# Building a minibinder for a DNA-repair methyltransferase, one replacement at a time

The target is a methylated-DNA--protein-cysteine methyltransferase from Alphaproteobacteria, or possibly one domain of it. Proteins of this family repair DNA by moving alkyl groups from damaged bases onto a cysteine of their own.

Target sequence: MNVCITWFSLPSPVGVLTVYAINNALSALEWGRAPKCKKKPAKVLSGAYEQLEAYFTHKRRHFDLNLAPAGTQFQISVWKAIDKVPYGETRTYGYIAKKLKSSARAVGTACAYNPLPIIIPCHRILGSGGQMTGYSGGAGVETKAQLLHLEGVNLV

The binder is a 64-residue minibinder, and this is its starting form.

Starting binder: MMTIKEAIEELKKNGVKVEDKKNYIILKGRVDGEDYEFTLRKKYRSNQTFIIRAIALIQLFEEE

The predicted pose of the binder on its target:
Amino acid sequence: MNVCITWFSLPSPVGVLTVYAINNALSALEWGRAPKCKKKPAKVLSGAYEQLEAYFTHKRRHFDLNLAPAGTQFQISVWKAIDKVPYGETRTYGYIAKKLKSSARAVGTACAYNPLPIIIPCHRILGSGGQMTGYSGGAGVETKAQLLHLEGVNLV
Amino acid sequence: MMTIKEAIEELKKNGVKVEDKKNYIILKGRVDGEDYEFTLRKKYRSNQTFIIRAIALIQLFEEE
Repeated sequence: MNVCITWFSLPSPVGVLTVYAINNALSALEWGRAPKCKKKPAKVLSGAYEQLEAYFTHKRRHFDLNLAPAGTQFQISVWKAIDKVPYGETRTYGYIAKKLKSSARAVGTACAYNPLPIIIPCHRILGSGGQMTGYSGGAGVETKAQLLHLEGVNLV
Repeated sequence: MMTIKEAIEELKKNGVKVEDKKNYIILKGRVDGEDYEFTLRKKYRSNQTFIIRAIALIQLFEEE
């Protein structure tokens, strides 16, 4: 393979996170520790480490990082719309769907395919009436609740 | 980018144990004396995150 991937693992309140970069852009965030990367990490990873630590210690509310999530044009449009939801706020799947002339179900599926959870804040998207209907990261809905609680959002 | 099936086959060639569970895939192996385990949930994970993690592991084996 000619693609060069670098990564780091970071402990966090929601578990150990591993962040991956391709060509100095963040491409995936996943739960679980990875073996130590033997190559010099891309510069974007130093930024990601610093910003994630600041986020989890309440010193940062948004990320300023070079991202390269791969997906369909629709998935990318959903992720861009989600990225506009501010720290400590939530929106419904239906709200996002209206903006994109789509359905809440299609938006929910695109959220589940988010390759950069936390940094692209899909935890801020809820069902109608404020229900947490799912989360694909960490311990599922519990992790979503933890992230929202960290941001000052109290559910139920 | 290779398919998930191609990535799994290459991982097995490099000594990674693959466990195909009902709702997830578990990858197990040993690199530099350290045990590791990756879990990919079948239901909600993008293929991109699995493929990137698989390529990262292949890089480690190819570097040795």

The site has three parts. Strands of the target offer a largely greasy surface: Ile5, Trp7, Tyr20, Ile22 and Ala28, with the acidic Glu30 at its side. Next to it runs a loop with Ala34 and Pro35, rich in positive charge from Arg33, Lys38 and Lys39. Further off lies a patch around Ala112, Tyr113, Pro115 and Ser136.

The starting binder lays its helix 2 over the strands, with Ile52 and Ala56 at the center. Its strand 3 faces Pro35, and its Asp32, Glu63 and Glu64 form salt bridges with the target's lysines.

All structures and binding effects below are computed predictions, not measurements. Each variant is compared with the parent, meaning the best design so far. Try guessing each result from the replacement alone.

## 1. p.Tyr36Phe

This variant has one replacement, p.Tyr36Phe, in the binder's strand 3. Its predicted outcome is a large gain in binding to the target, so Phe36 enters the parent.

Tyr36 sits against the target's Pro35, and Phe36 stays there. Nearby, the binder's Glu34 gains contact with Pro35 and a side-chain hydrogen bond to the backbone of the target's Lys36. Asp32 now also rests on Lys38. Contacts from Tyr44 to Ser136 and from Glu63 to Lys39 are lost. A likely reason is that a ring without a polar hydroxyl suits the proline better.

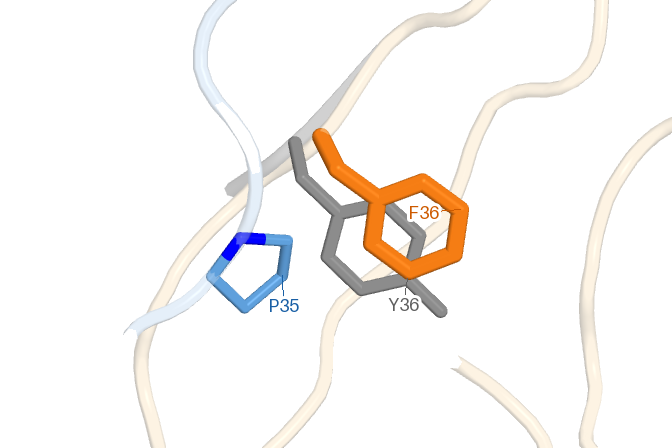
Close-up of p.Tyr36Phe beside the target's Pro35, with the old side chain in gray, the new one in orange and the target in blue. These views use one predicted model apiece and draw its polar contacts as dashes; a bond that most other predictions lack is treated as absent in the text.

## 2. p.Leu60Ala

The single replacement here is p.Leu60Ala, in helix 2. Computed for it: weaker binding to the target. The parent keeps Leu60.

Leu60 reaches the target's Trp7, Pro35 and Lys38, while Ala60 makes no lasting contact with any of them. Asp32 and Glu34 also lose their packing against Lys38 and Pro35. New contacts from Tyr44 to Thr109 and from Glu63 to Lys39 don't make up for this. The small alanine probably leaves greasy surface uncovered.

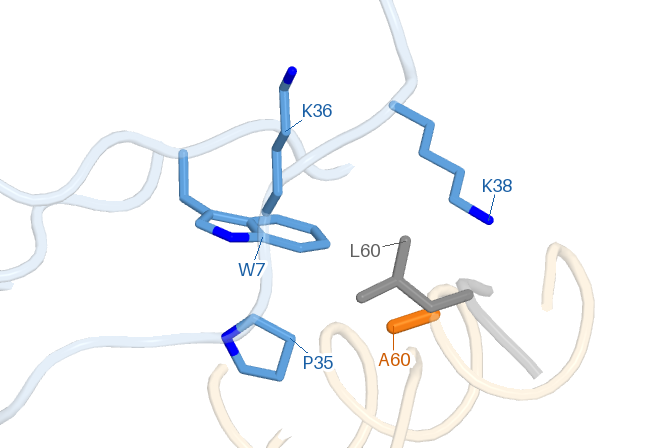
Close-up of p.Leu60Ala with the target's Trp7, Pro35, Lys36 and Lys38.

## 3. p.Phe36Val, p.Arg45Glu and p.Gln48His

Three replacements come together: p.Phe36Val in strand 3, p.Arg45Glu in a loop and p.Gln48His in helix 2. Computationally, the binder carrying them binds far less favorably than the parent, which stays unchanged.

Val36 still meets Pro35, but Asp32 loses its packing on Lys38, and Glu34 loses both its contact with Pro35 and its hydrogen bond to Lys36. Arg45 had only brushed the target's Tyr113, and Glu45 doesn't reach it. His48 keeps Ala70 and adds a hydrogen bond to the backbone of Ser27. Valine may simply be too small beside Pro35, though the trio hides each share.

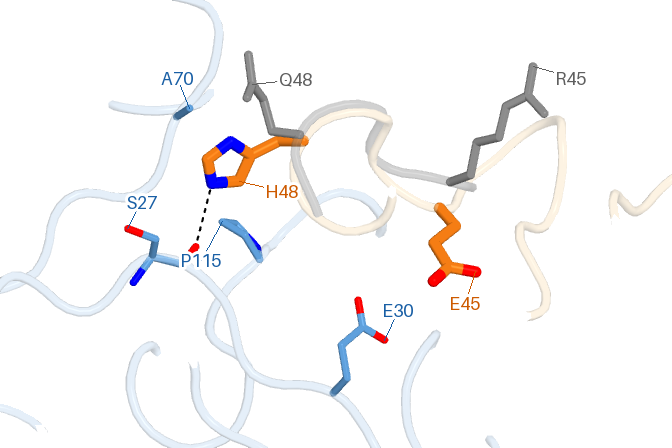
Close-up of p.Arg45Glu and p.Gln48His with the target's Ser27, Glu30, Ala70 and Pro115.

## 4. p.Asp32Gln, p.Glu34Arg and p.Ala56Arg

This variant combines p.Asp32Gln in a loop, p.Glu34Arg in strand 3 and p.Ala56Arg in helix 2. My guess, following the model, is that the set weakens binding strongly. None is kept.

Arg56 looks busy: it holds Trp7 and Tyr20, reaches Ala34, hydrogen-bonds Tyr20 and forms a salt bridge with Glu30. But Gln32 loses the salt bridge with Lys38, and Arg34 loses Pro35 and the bond to Lys36. Phe36 also comes away from Pro35. Removing two negative charges beside the target's lysines is a plausible part of the cost.

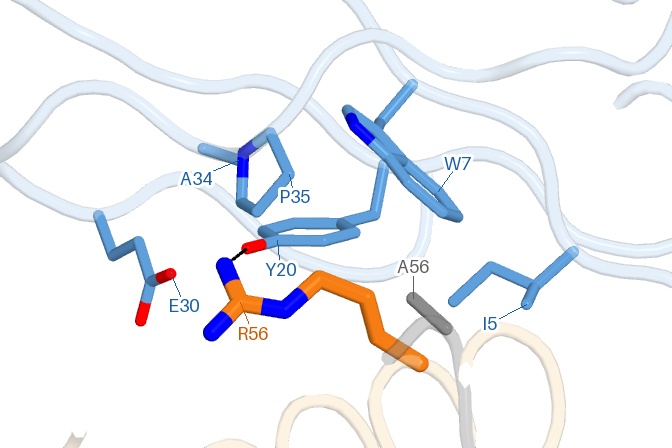
Close-up of p.Ala56Arg with the target's Ile5, Trp7, Tyr20, Glu30, Ala34 and Pro35.

## 5. p.Phe38Trp, p.Arg45Ser and p.Leu57Val

The replacements are p.Phe38Trp in strand 3, p.Arg45Ser in a loop and p.Leu57Val in helix 2. The binder bearing them is predicted to underperform the parent by a wide margin, and the parent stands.

Trp38 keeps Ala34, adds Pro35 and hydrogen-bonds the backbone of Arg33. Ser45 touches Tyr113 as lightly as arginine did. Val57, however, loses Leu57's contact with Pro35, perhaps because it is shorter. Asp32 and Glu34 lose packing too, and the backbone of Glu63 drops its hydrogen bond to Lys38.

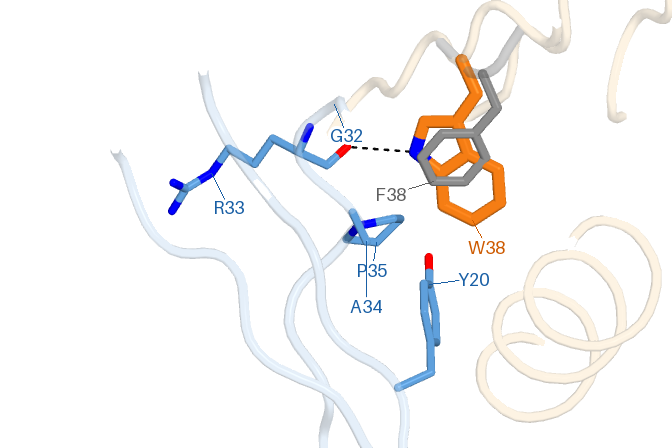
Close-up of p.Phe38Trp with the target's Tyr20, Gly32, Arg33, Ala34 and Pro35.

## 6. p.Phe36Leu

One replacement, p.Phe36Leu, returns to strand 3. Its predicted outcome is a large loss of binding to the target, so Phe36 remains.

Leu36 has no lasting contact with the target, where Phe36 had Pro35. Asp32 loses its packing on Lys38, and Glu34 loses Pro35 and its bond to Lys36. Arg45 gains Tyr113 and Asn114, and Gln59 gains Ile5, without rescuing the prediction. Because this replacement stands alone, the loss belongs to it. Leucine is greasy too, which suggests that the aromatic ring matters here.

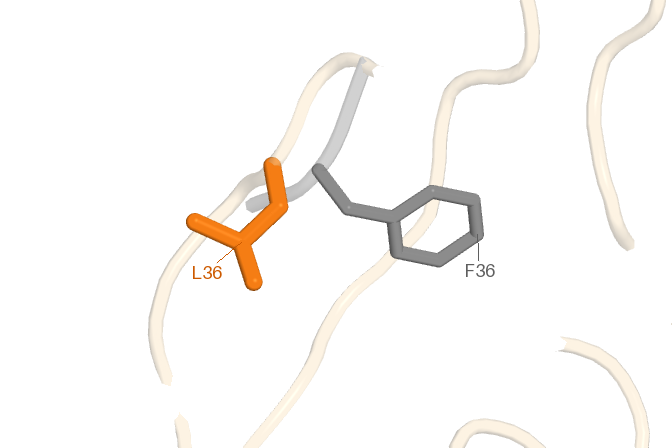
Close-up of p.Phe36Leu, with the old binder laid onto the new pose and no target residue close enough to be drawn.

## 7. p.Phe38Tyr, p.Ile55Leu and p.Glu64Gln

Here p.Phe38Tyr in strand 3 joins p.Ile55Leu in helix 2 and p.Glu64Gln near the chain's end. Computed for the trio: tighter binding to the target. All three are carried forward.

Tyr38 keeps Ala34 but gives up packing on Arg33. Leu55 rests on Ile5 as isoleucine did, and Gln64 grazes Lys38 just as glutamate did. The contacts therefore don't explain the gain, and nothing here shows which replacement brings it.

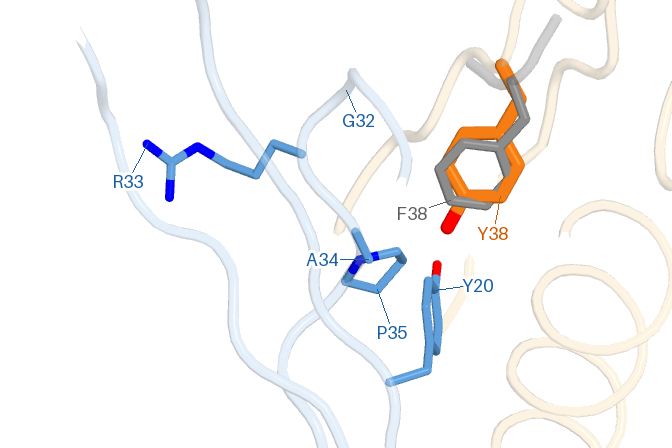
Close-up of p.Phe38Tyr with the target's Tyr20, Gly32, Arg33, Ala34 and Pro35.

## 8. p.Arg45Thr, p.Gln48Ser and p.Arg53Lys

This variant has p.Arg45Thr in a loop, with p.Gln48Ser and p.Arg53Lys in helix 2. Computationally, the binder carrying them binds favorably compared with the parent, and all three are kept.

Lys53 keeps everything Arg53 had: contact with Tyr20 and Glu30, and the salt bridge with Glu30. Thr45 still only grazes Tyr113. Gln48 had hydrogen bonds to the backbone of Ser27, Ala68 and Ala70, plus packing on Pro69, Ala70 and Pro115, and Ser48 keeps just a light touch on Ala70. A gain despite such losses isn't explained by the contacts.

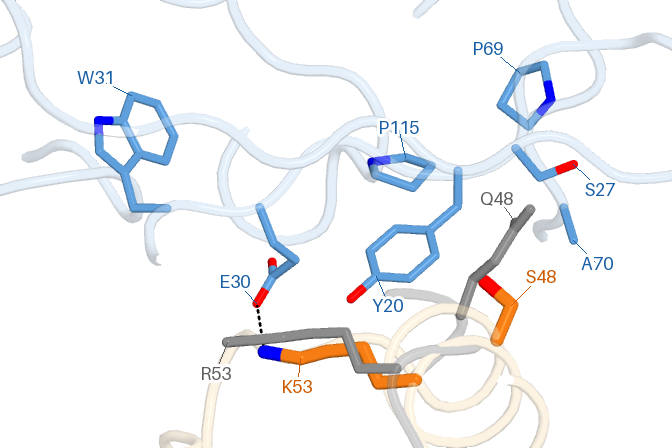
Close-up of p.Arg53Lys and p.Gln48Ser with the target's Tyr20, Ser27, Glu30, Trp31, Pro69, Ala70 and Pro115.

## 9. p.Ser46Ile, p.Gln59Ile and p.Glu63Asp

The replacements are p.Ser46Ile in a loop, and p.Gln59Ile and p.Glu63Asp in helix 2. My guess, again from the model, is that together they weaken binding greatly. The parent is unchanged.

Ile59 packs against Ile5 but loses Gln59's hydrogen bond to that residue's backbone, as a side chain without polar groups must. Asp63 only grazes Lys39, where Glu63 had a salt bridge with it and a backbone hydrogen bond to Lys38. Ile46 loses the light touch on Tyr113 and Pro115. Further off, Arg41 drops its hydrogen bond to the backbone of Ser136.

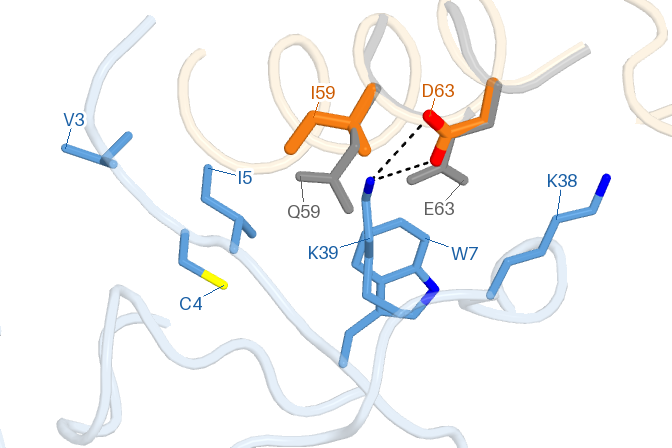
Close-up of p.Gln59Ile and p.Glu63Asp with the target's Val3, Cys4, Ile5, Trp7, Lys38 and Lys39.

## 10. p.Phe36Trp, p.Leu60Ala and p.Glu63Asp

This variant pairs p.Phe36Trp in strand 3 with p.Leu60Ala and p.Glu63Asp in helix 2. The binder bearing them is predicted to underperform the parent, so none is adopted.

Trp36 covers more of the loop, meeting Arg33, Ala34 and Pro35. Ala60 holds Trp7 and Pro35 but not Lys38. Asp63 keeps its salt bridge with Lys39 but loses the backbone hydrogen bond to Lys38. Leu57 and Glu34 both come off Pro35, so the larger ring may be crowding its neighbors.

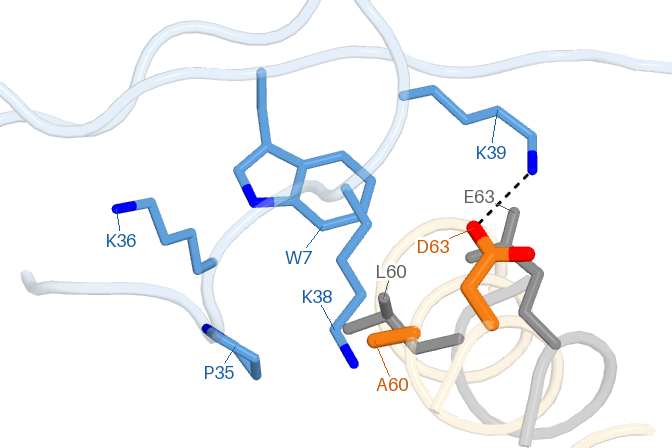
Close-up of p.Leu60Ala and p.Glu63Asp with the target's Trp7, Pro35, Lys36, Lys38 and Lys39.

## 11. p.Ser46Pro

A single replacement, p.Ser46Pro, sits in the loop before helix 2. Its predicted outcome is no real change in binding to the target, and the parent keeps Ser46.

Pro46 packs firmly against Tyr113 and Pro115, which serine only grazed. Against that, Asp32 loses packing on Lys38, Glu34 on Pro35 and Thr49 on Glu30. These gains and losses may roughly cancel.

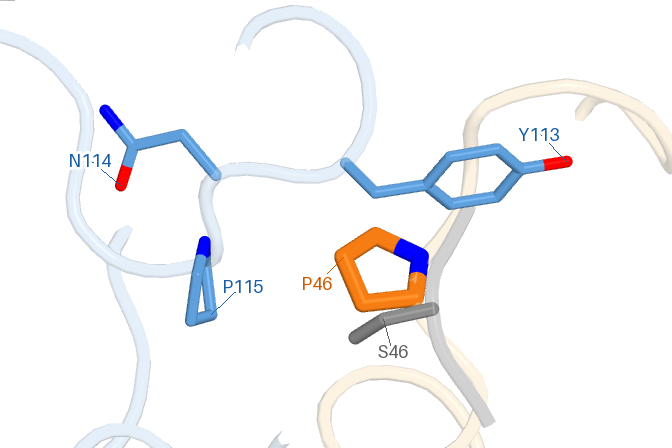
Close-up of p.Ser46Pro with the target's Tyr113, Asn114 and Pro115.

## 12. p.Leu40Phe, p.Ile52Val and p.Leu60Ile

Here p.Leu40Phe in strand 3 comes with p.Ile52Val and p.Leu60Ile in helix 2. Computed for the set: far weaker binding to the target. The parent stays.

Ile52 touches Ile5, Tyr20, Ile22, Ser27 and Ala28, and Val52 keeps only Tyr20 and Ala28. Ile60 loses Lys38, and Phe40 grazes Glu30 as leucine did. Phe36 also leaves Pro35. Ser48 gains a hydrogen bond to the backbone of Ala70, which doesn't offset the rest. Valine's smaller side chain likely fills the center of the site less well.

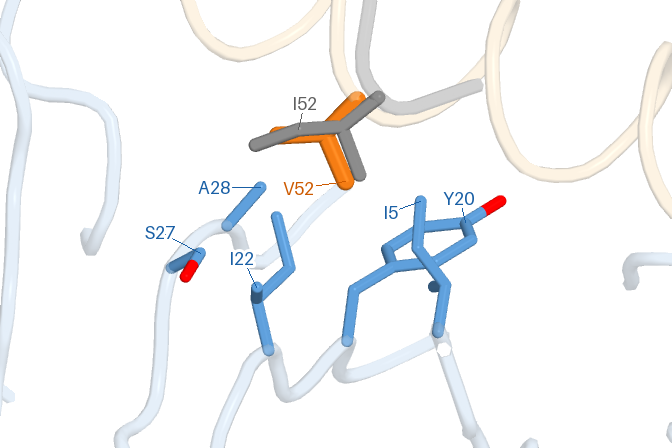
Close-up of p.Ile52Val with the target's Ile5, Tyr20, Ile22, Ser27 and Ala28.

## 13. p.Ile58Val

The one replacement is p.Ile58Val, in helix 2. Computationally, the binder carrying it binds unfavorably compared with the parent, and Ile58 is retained.

Neither side chain touches the target. The only change at the interface is that Ile52 loses Ala28, which is little to explain the result.

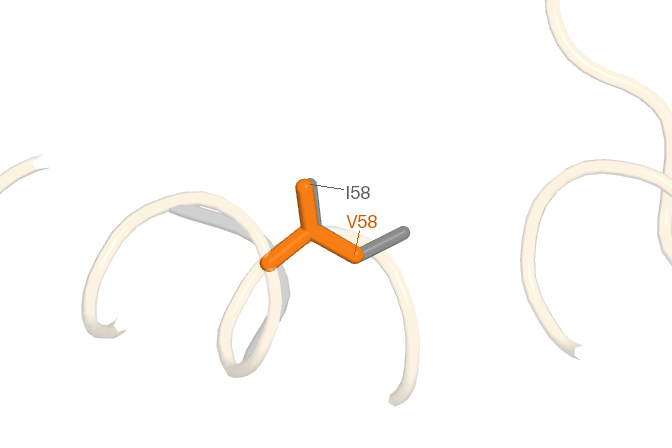
Close-up of p.Ile58Val, with no target residue close enough to be drawn.

## 14. p.Glu34Lys, p.Leu60Phe and p.Glu63Gln

This variant has p.Glu34Lys in strand 3, and p.Leu60Phe and p.Glu63Gln in helix 2. My guess, in line with the model, is that they weaken binding severely. The parent holds.

The model doesn't settle on a trustworthy arrangement, so new contacts can't be read. In the parent, Glu34 lies on Pro35, Leu60 reaches Trp7, Pro35 and Lys38, and Glu63 bridges to Lys39. Two negative charges vanish beside a lysine-rich loop, which may contribute.

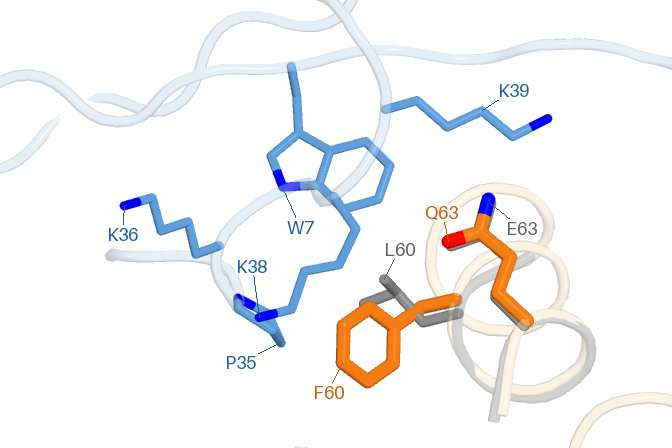
Close-up of p.Leu60Phe and p.Glu63Gln with the target's Trp7, Pro35, Lys36, Lys38 and Lys39.

## 15. p.Lys53Asn, p.Leu60Arg and p.Glu63Arg

All three replacements, p.Lys53Asn, p.Leu60Arg and p.Glu63Arg, fall in helix 2. The binder bearing them is predicted to underperform the parent by far, and none is kept.

Once more the model gives no reliable placement. What is at stake is clear from the parent: Lys53's salt bridge with Glu30, Leu60's greasy contacts and Glu63's salt bridge with Lys39. Arginine at 60 and 63 would bring positive charge toward target lysines, a probable source of repulsion.

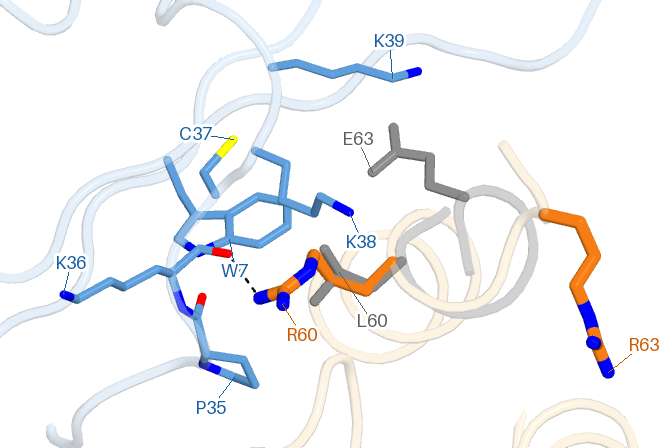
Close-up of p.Leu60Arg and p.Glu63Arg with the target's Trp7, Pro35, Lys36, Cys37, Lys38 and Lys39.

## 16. p.Tyr38Phe, p.Leu60Met and p.Glu63Ile

The replacements are p.Tyr38Phe in strand 3, with p.Leu60Met and p.Glu63Ile in helix 2. Their predicted outcome is a large loss of binding to the target, so the parent remains.

Phe38 loses the light contacts Tyr38 had with Tyr20, Arg33, Ala34 and Pro35. Met60 keeps Trp7 and Pro35 but not Lys38. Ile63 still lies on Lys39, yet the salt bridge is gone, as it must be without a charge, along with the backbone hydrogen bond to Lys38.

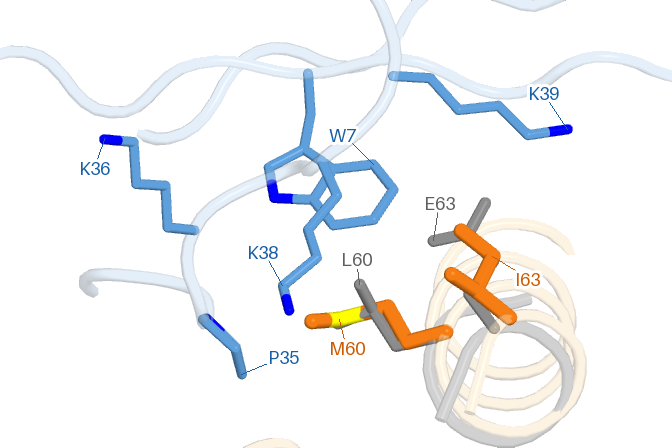
Close-up of p.Leu60Met and p.Glu63Ile with the target's Trp7, Pro35, Lys36, Lys38 and Lys39.

## 17. p.Glu34Gly, p.Tyr38Glu and p.Arg41Lys

Three strand 3 replacements meet here: p.Glu34Gly, p.Tyr38Glu and p.Arg41Lys. Computed for them: weaker binding to the target. The parent is kept.

Gly34, with no side chain to offer, loses Pro35. Glu38 still grazes Tyr20, Ala34 and Pro35 but not Arg33. Lys41 trades Arg41's hydrogen bond to the backbone of Ser136 for one to the backbone of Gly138. Tyr44 gains Ser136 but loses its backbone hydrogen bond to Tyr113.

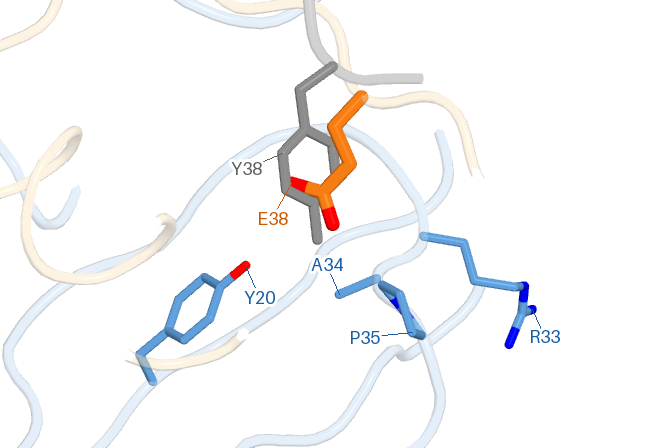
Close-up of p.Tyr38Glu with the target's Tyr20, Arg33, Ala34 and Pro35.

## 18. p.Gly29Leu, p.Ser46Pro and p.Leu60Ala

This variant joins p.Gly29Leu in strand 2, p.Ser46Pro in the loop and p.Leu60Ala in helix 2. Computationally, the binder carrying them binds favorably compared with the parent, and all three are adopted.

Leu29 doesn't touch the target. Pro46 packs on Tyr113 and Pro115, and Ala60 keeps Trp7 and Pro35 while losing Lys38. Around Arg33, Glu34 gains a salt bridge and Tyr38 a hydrogen bond to the backbone; Phe36 adds Ala34. These new contacts may outweigh the packing lost by Asp32, Glu34 and Thr49, but the contribution of each replacement stays open.

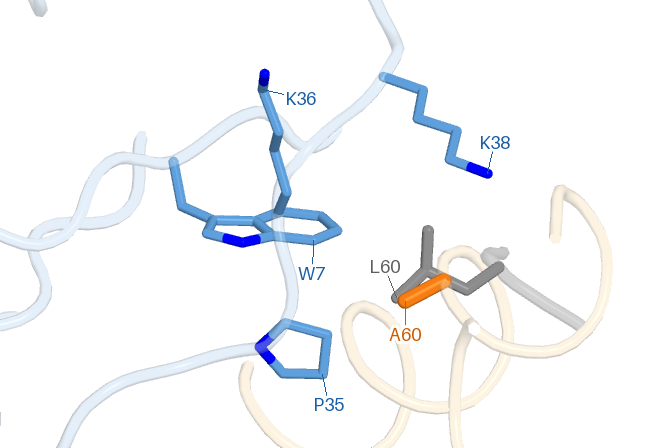
Close-up of p.Leu60Ala with the target's Trp7, Pro35, Lys36 and Lys38.

## The best design

The last variant is the overall best, with predicted binding far better than that of the starting binder.

Final binder: MMTIKEAIEELKKNGVKVEDKKNYIILKLRVDGEDFEYTLRKKYTPNSTFIIKALALIQAFEEQ

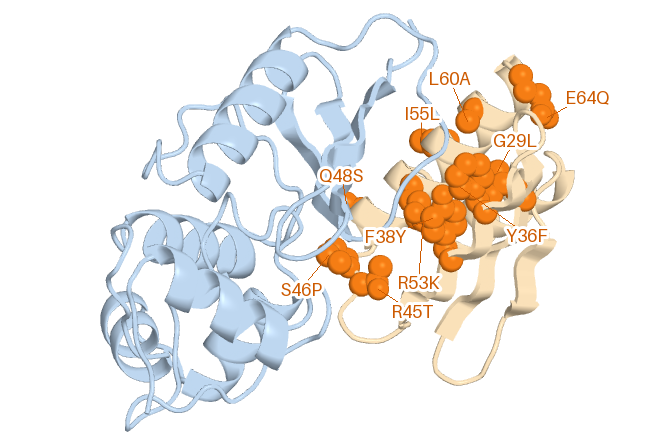
The whole final complex, with the target in pale blue, the binder in pale orange and the side chains that differ from the start as orange spheres.

## What this target wants from a binder

The predictions favor a flat aromatic residue at binder position 36, against the target's Pro35. Phenylalanine beats tyrosine and leucine in direct comparisons. Valine and tryptophan also fare worse, but only in company.

In helix 2, they favor keeping Ile52 over the greasy strands and small Ala56 beside Trp7 and Tyr20. Valine at 52 and arginine at 56 appear only in losing combinations. A positive residue at 53 suits Glu30, and lysine serves there. Gln59, bonded to the backbone of Ile5, also looks worth keeping.

Facing the lysine-rich loop, the binder does best with acids at 32, 34 and 63. Every replacement tried at these positions belongs to a losing set, including the shorter aspartate at 63. Avoid adding positive charge here.

Some positions depend on their surroundings. At 60, alanine loses alone but belongs to the final winning set; isoleucine, methionine, phenylalanine and arginine appear only in losing ones. Tyrosine at 38 is favored, though always tested with other changes. Proline at 46 is neutral alone and acceptable in the final design.

Finally, contact lists have limits: Ile58 never touches the target, yet trimming it to valine is predicted to cost binding.